Designing a minibinder against a ParE-like toxin domain protein

The target is a type II bacterial toxin-antitoxin system ParE-like toxin domain-containing protein.

Target sequence: MNNISFTLEAHKAVKKDLKKIYPKAAKEIVNKVIPHILENPSIGLPLVGILKGYSKIEFHYQGVSYRIVYNIDREMKIVFIIAVGSREKIYERLMRRIS

Starting minibinder, 94 residues: MIISAKGKLKDGSKIYLGIYVTDKGVELLAQILDEKGNIKIADVEFKKEDVLKGKVESSYDDIIFFGDFSEELKEEVKETVKKFYEENIDKIKF

Backbone model:
């Protein structure tokens, strides 16, 4: 159908997530990575198990790995960004926000 | 590429195992659901070069645990993810 039809939603805590990481990495996530997700939400890896229904994508910036976890409402064409963070923070944030 | 499995731990908790393969390496993710509904996570990563060399053992010392783990549970989960990786290493392609 479309190449730019998904709209962006985010958990209220995601702005704080972005403020806690290196500003240039946060800028790349917002200006490049998230738009790529909106263009094709299937580029992330689907999580299994308890986290089934969520997708994650890794973004590496200057030797540091960041994770973005989102889900997709294909009926409404919405990408929901749930959490952003390092390997050490991402699952704590995700688990707190999906319960 | 994703490889998954599920199992049960000695305390009756359910465990969901995942191997996630990217061009940078491999992530092992264990999701544990106890009988009370509490969720625990264990995560370990391997660099691509270490996987290709077969030298991942020390990476298990860097497992990240989220949630309330006894030391006994940490060891059981570590052994579980290690066995899962070893059983599936031939399927991993970068």
């Amino acid at each position: 159908m479309n190449n730019i039809s998904f709209t962006l939603e985010a958990h209220k805590a995601v702005k704080k997530d972005l403020k806690k990481i290196y500003p240039k990495a946060a800028k790349e996530i917002v200006n490049k990575v998230i738009p790529h997700i909106l263009e094709n939400p299937s580029i992330g890896l689907p999580l299994v198990g308890i986290l089934k229904g969520y997708s994650k994508i890794e973004f590496h910036y200057q030797g540091v790995s960041y994770r973005i976890v989102y889900n997709i409402d294909r009926e409404m064409k919405i990408v929901f960004i749930i959490a952003v963070g390092s390997r050490e923070k991402i699952y704590e944030r995700l688990m707190r926000r999906i319960s | 590429m994703i490889i998954s499995a599920k199992g049960k731990l000695k305390d009756g908790s359910k465990i969901y195992l995942g191997i996630y393969v990217t061009d940078k390496g491999v992530e092992l993710l264990a999701q544990i659901l106890d009988e009370k509904g509490n969720i625990k996570i264990a995560d370990v990563e391997f660099k691509k070069e270490d996987v290709l060399k077969g030298k991942v053992e020390s990476s298990y010392d860097d497992i990240i645990f989220f949630g309330d783990f006894s030391e006994e549970l940490k060891e059981e989960v570590k052994e579980t993810v290690k066995k899962f990786y070893e059983e599936n290493i031939d399927k991993i392609k970068f």

None of these binders has been made or tested, so every structure and every effect on binding is a prediction.

What does Y16K, in the binder's second strand, do to the starting design? The predicted effect is strongly negative. Y16 rests against G49 and I50 in a target loop, and with lysine there the binder cannot be placed reliably on the target. A flexible, charged chain is probably a poor substitute for a flat ring on this nonpolar surface. The start remains the reference, the best design so far, on which each round builds and against which it is judged.

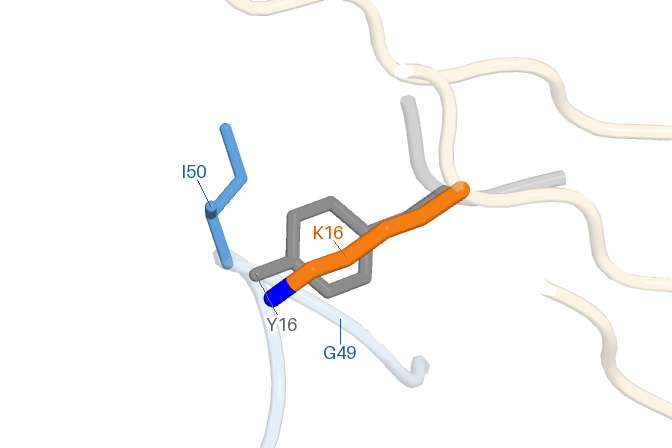
Y16K beside target G49 and I50, with the old side chain in gray, the new one in orange and target residues in blue. These views use one predicted model apiece and draw its polar contacts as dashes; only those that persist from model to model count as bonds in the text.

How does K24R, in a binder loop, fare? Its predicted effect is positive. Lysine lies against target H60, and arginine keeps that contact while adding a hydrogen bond. The charge is unchanged, so the gain plausibly comes from the reach and extra hydrogen-bond donors of the guanidinium group. K24R is carried into the reference.

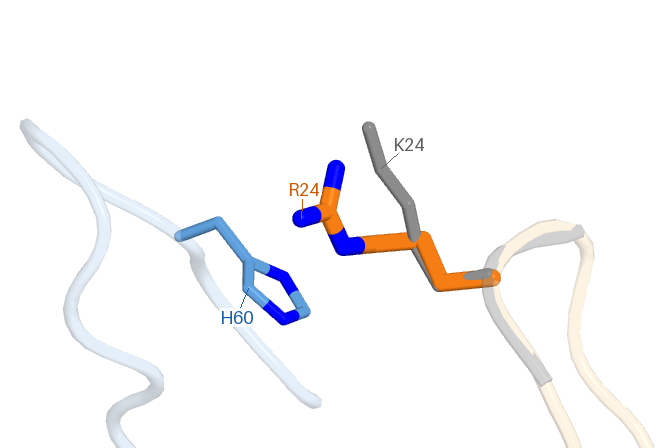
K24R next to target H60.

What happens with Q31W, in the binder's third strand? The predicted effect is large and negative. Q31 hydrogen bonds to the backbone of target V48, I50 and L51 and nestles against G49, I50 and L51. The tryptophan variant yields no trustworthy model of the complex. Glutamine's amide can both donate and accept hydrogen bonds, a fit to exposed backbone that a bulky indole probably cannot reproduce. Q31 stays.

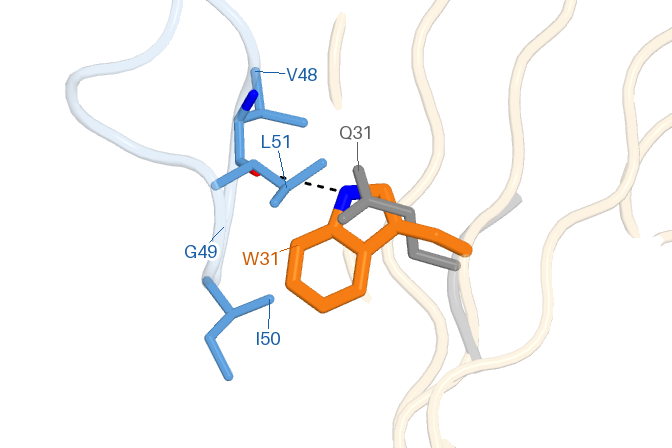
Q31W with target V48, G49, I50 and L51.

Does V44A, in the binder's fourth strand, make a difference? The predicted effect is neutral. Valine and alanine both only graze target R87, so trimming this side chain appears to remove little from the interface. The reference keeps valine.

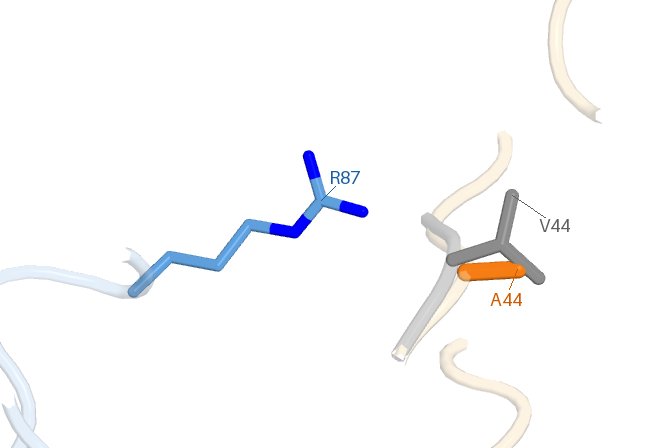
V44A near target R87.

What about I41K, on the same strand? Here the predicted effect is sharply negative. I41 sits against Y91 and M95 on a target helix, whereas the lysine variant has no dependable binding arrangement. The likely cost is burying a charge against aromatic and methionine side chains that cannot neutralize it. The mutation is dropped.

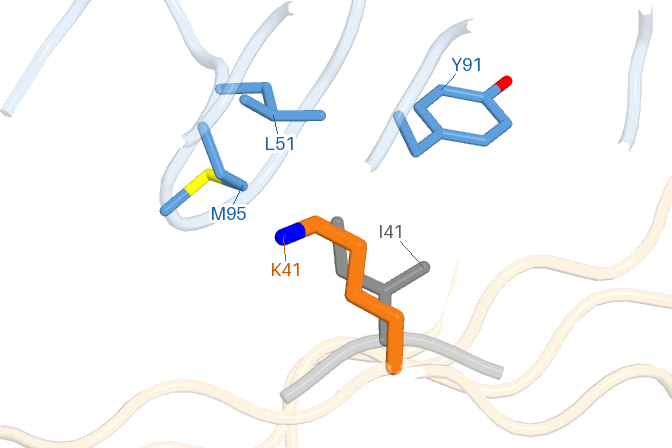
I41K among target L51, Y91 and M95.

How do I39L + F66H, in the binder's fourth and fifth strands, work together? The predicted effect is positive, and both enter the reference. L39 touches target I50 and M95, as isoleucine did. F66 lay against target E88, Y91 and E92, while H66 meets Y91 and M95. Binder E27 also settles against target Y91. Since a nonpolar side chain changes shape just as a ring becomes smaller and more polar, this round alone cannot assign the credit.

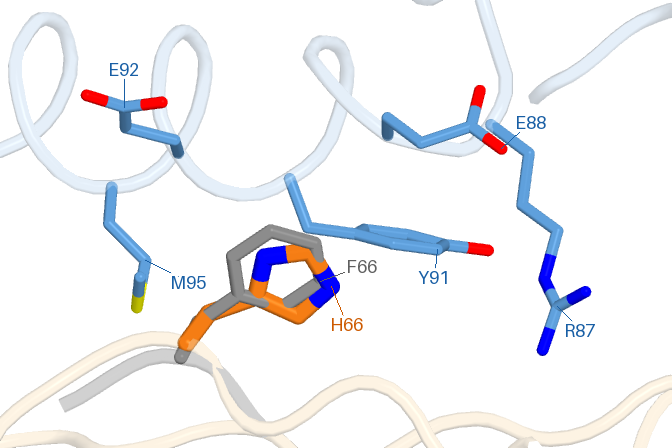
F66H with target R87, E88, Y91, E92 and M95.

What comes of I63V, in a binder loop? The prediction is essentially unchanged. Either side chain makes only glancing contact with target R87, so the carbon removed probably contributes little. I63 is retained.

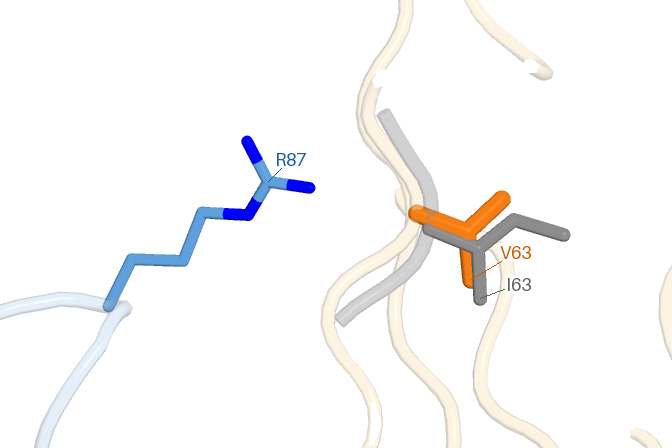
I63V near target R87.

Where does I41A + D43E, both in the binder's fourth strand, lead? The pair has a negative predicted effect and is set aside. A41 still reaches target M95 but loses Y91. E43 preserves aspartate's salt bridge to target R87 and its contact with Y91, but the backbone hydrogen bond to R87 disappears. Binder Y20 and L33 also lose touch with target L45 and I50, respectively. Thinner nonpolar packing, a longer acid that shifts the local geometry, or both could be responsible.

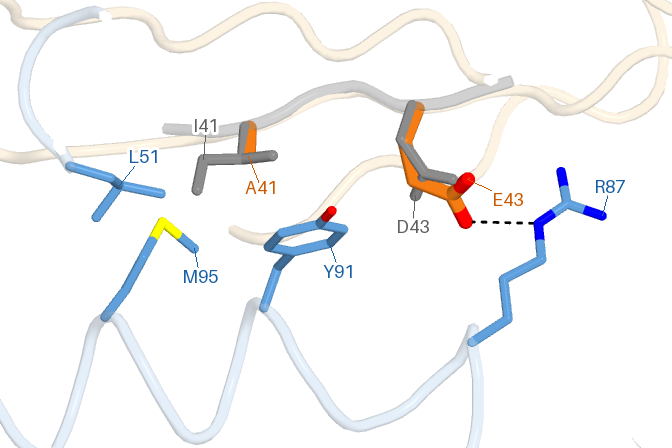
I41A + D43E with target L51, R87, Y91 and M95.

What follows from I2L + L39A, in the binder's first and fourth strands? The predicted effect is negative. I2 leans on target P46, while L2 merely brushes P46 and V48. A39 keeps target I50 but no longer reaches M95. Binder Y20 gains a hydrogen bond to the backbone of target P46, apparently too little to compensate. Both mutations loosen nonpolar contacts, so either may account for the loss, and neither is kept.

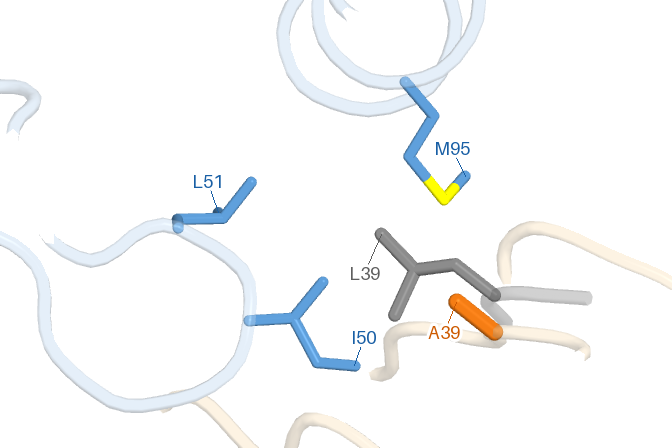
L39A with target I50, L51 and M95.

How does the design respond to V21L, in the binder's second strand? The effect is predicted to be negative. Both residues hardly reach target L45, so their own contacts do not explain it. Elsewhere, binder Y20 comes away from target L45 and binder L33 from target I50, suggesting that the larger side chain may shift the sheet. V21 remains.

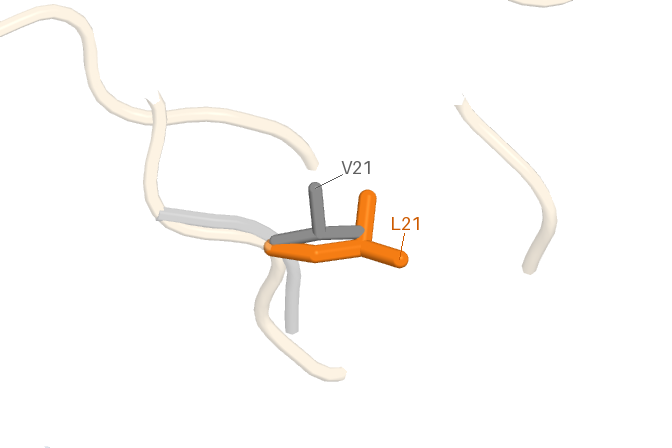
V21L, with no target residue close enough to be drawn.

What if H66F returns phenylalanine to the binder's fifth strand? The predicted effect is positive, and this becomes the reference. F66 keeps histidine's contacts with target Y91 and M95 and adds E88 and E92, so the larger, nonpolar ring seems to cover this surface better. Binder E45 gains a salt bridge to target R87, although binder E27 and L39 stop packing against target Y91 and M95, respectively.

With F66H undone, I39L is all that survives of the earlier pair, which points to leucine as the source of that gain. Its contacts do not reveal why it is favored over isoleucine.

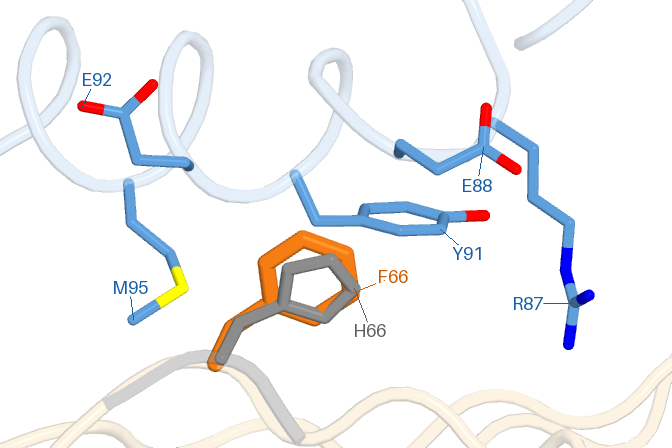
H66F with target R87, E88, Y91, E92 and M95.

Does T22V, in the binder's second strand, change the picture? The predicted effect is about nil. Valine rests on target L45, which threonine scarcely reached, but binder E27 now lies near the like-charged target E58. The two changes may offset each other, or both may be minor. The reference keeps T22.

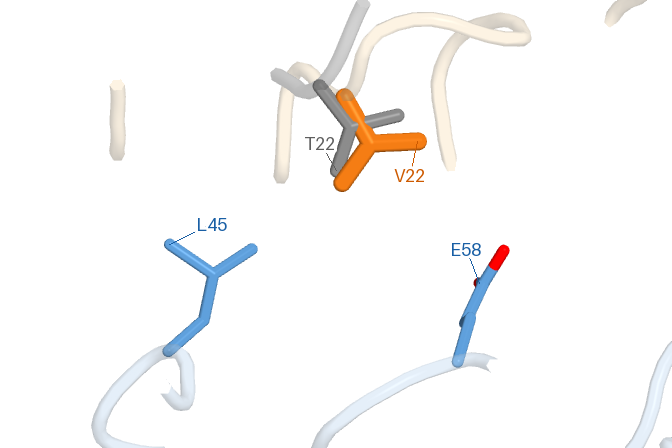
T22V with target L45 and E58.

What does E27A do in the binder's third strand? It has a strongly negative predicted effect. E27 forms a salt bridge with target K56 and a hydrogen bond with Y91, and alanine can make neither, leaving only a faint contact with K56. Binder L39 regains target M95 while binder Y20 loses target L45. The missing carboxylate is the likeliest explanation, and E27 stays.

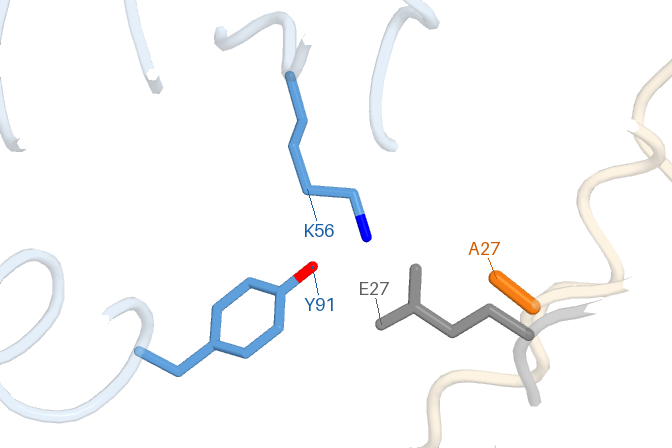
E27A with target K56 and Y91.

How about two aromatic residues, E27Y + L39F, in the binder's third and fourth strands? The predicted effect is negative by a wide margin, and neither is adopted. Y27 still hydrogen bonds to target Y91 and lies against K56, but without a salt bridge. F39 extends from target I50 to L51, M95 and I98, and binder D43 gains a salt bridge to target R67. Meanwhile binder I2, S4 and L29 lose their respective contacts with target P46, V48 and Y91. The lost charge pair fits the E27A result, though the added bulk could also be unseating the binder.

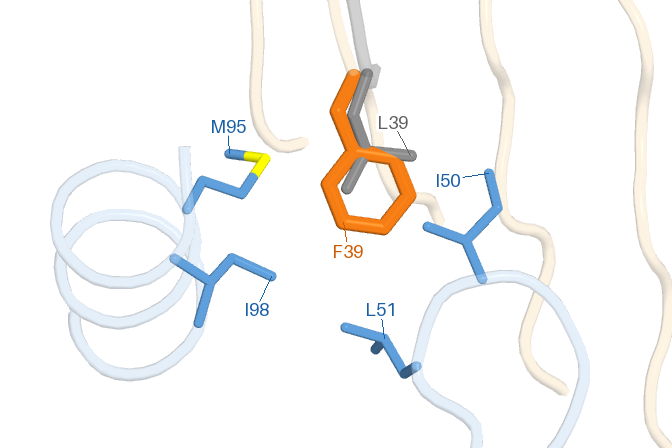
L39F among target I50, L51, M95 and I98.

What results from L33M + I41V, also in the binder's third and fourth strands? Together their predicted effect is neutral. M33 touches target I50 as leucine did, V41 holds both target Y91 and M95, and binder L39 picks up M95 again. Unlike lysine or alanine, valine seems both nonpolar enough and large enough for position 41, at least in this pairing. The reference is unchanged.

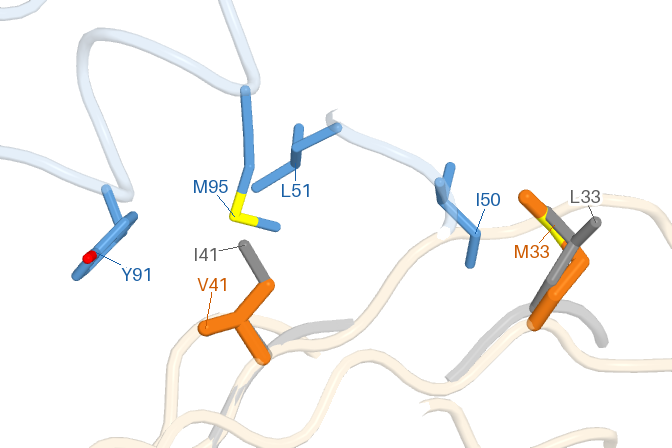
L33M + I41V with target I50, L51, Y91 and M95.

Does T80A, in the binder's third helix, matter? There is no appreciable predicted effect. Neither residue makes lasting contact with the target, consistent with a position outside the interface. Threonine is kept.

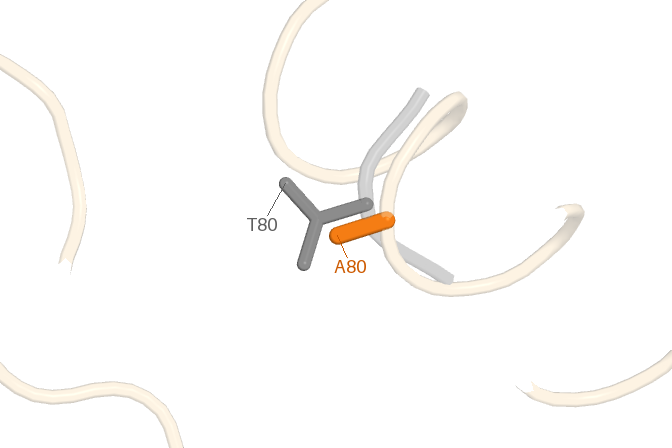
T80A, with no target residue near enough to show.

What happens when E27R is made in the binder's third strand? The predicted effect is heavily negative. Glutamate paired with target K56 and hydrogen bonded to Y91, while arginine leaves the complex without a reliable model. A positive group would be expected to repel K56. All the replacements tried here remove the negative charge and fare badly, which supports a role for the salt bridge. E27 stays in place.

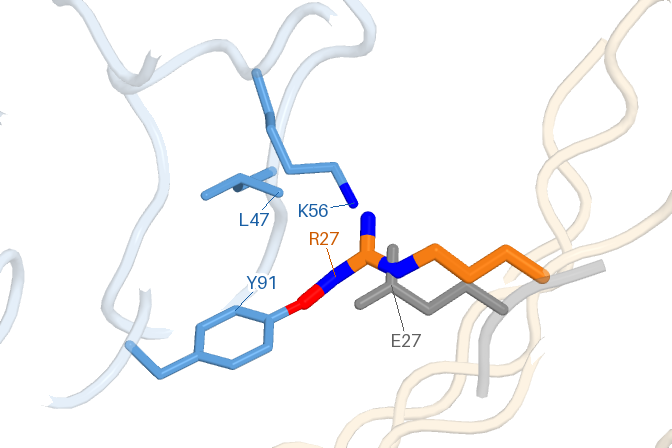
E27R with target L47, K56 and Y91.

How does L33I, on that same strand, turn out? The predicted effect is neutral, so L33 is retained. Isoleucine lies against target I50 just as leucine and methionine do, suggesting that this position accepts several nonpolar shapes of similar size.

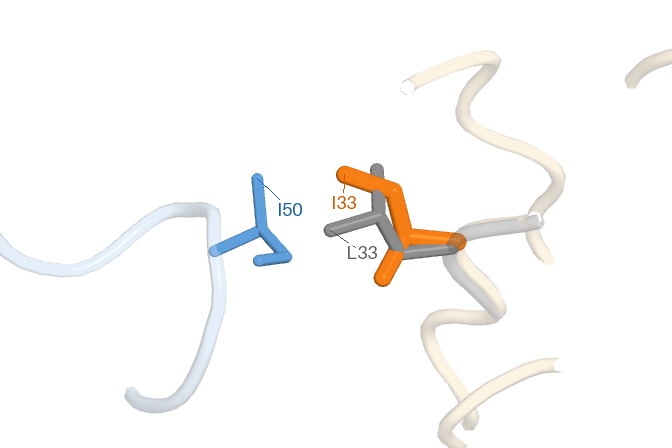
L33I beside target I50.

The best design overall carries K24R + I39L, and its predicted effect relative to the start is strongly positive, with a confidently modelled interface.

Final sequence: MIISAKGKLKDGSKIYLGIYVTDRGVELLAQILDEKGNLKIADVEFKKEDVLKGKVESSYDDIIFFGDFSEELKEEVKETVKKFYEENIDKIKF

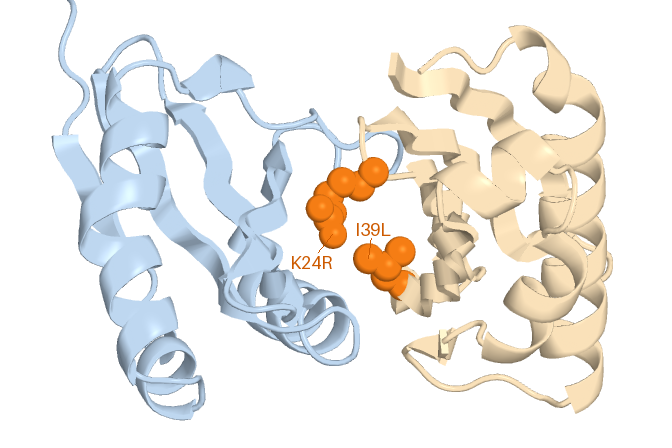
The final complex, with the target in pale blue, the binder in pale orange and the side chains changed by K24R + I39L as orange spheres.

The predictions favor a binder whose strands cover both the target's loop from L45 to L51 and its helical patch at Y91 and M95. Against the loop, they favor an aromatic ring at binder position 16 and glutamine at 31 to hydrogen bond with the backbone, while a medium nonpolar residue suffices at 33. Leucine is preferred at binder position 39, beside target I50. Against the helix, they favor isoleucine or perhaps valine at binder position 41, and phenylalanine over histidine at 66.

Among the polar contacts, the predictions favor binder E27 facing target K56 and Y91, and binder R24 facing target H60. The best model also surrounds target R87 with binder D43, E45, D62 and I64, and sets binder Y20 against the L45 to L51 loop, although none of these binder residues is varied alone. The predictions argue against lysine at binder positions 16 or 41, tryptophan at 31, leucine at 21 and loss of the acid at 27. Less certainly, because those mutations come in pairs, they also discourage alanine at 39 or 41 and phenylalanine at 39.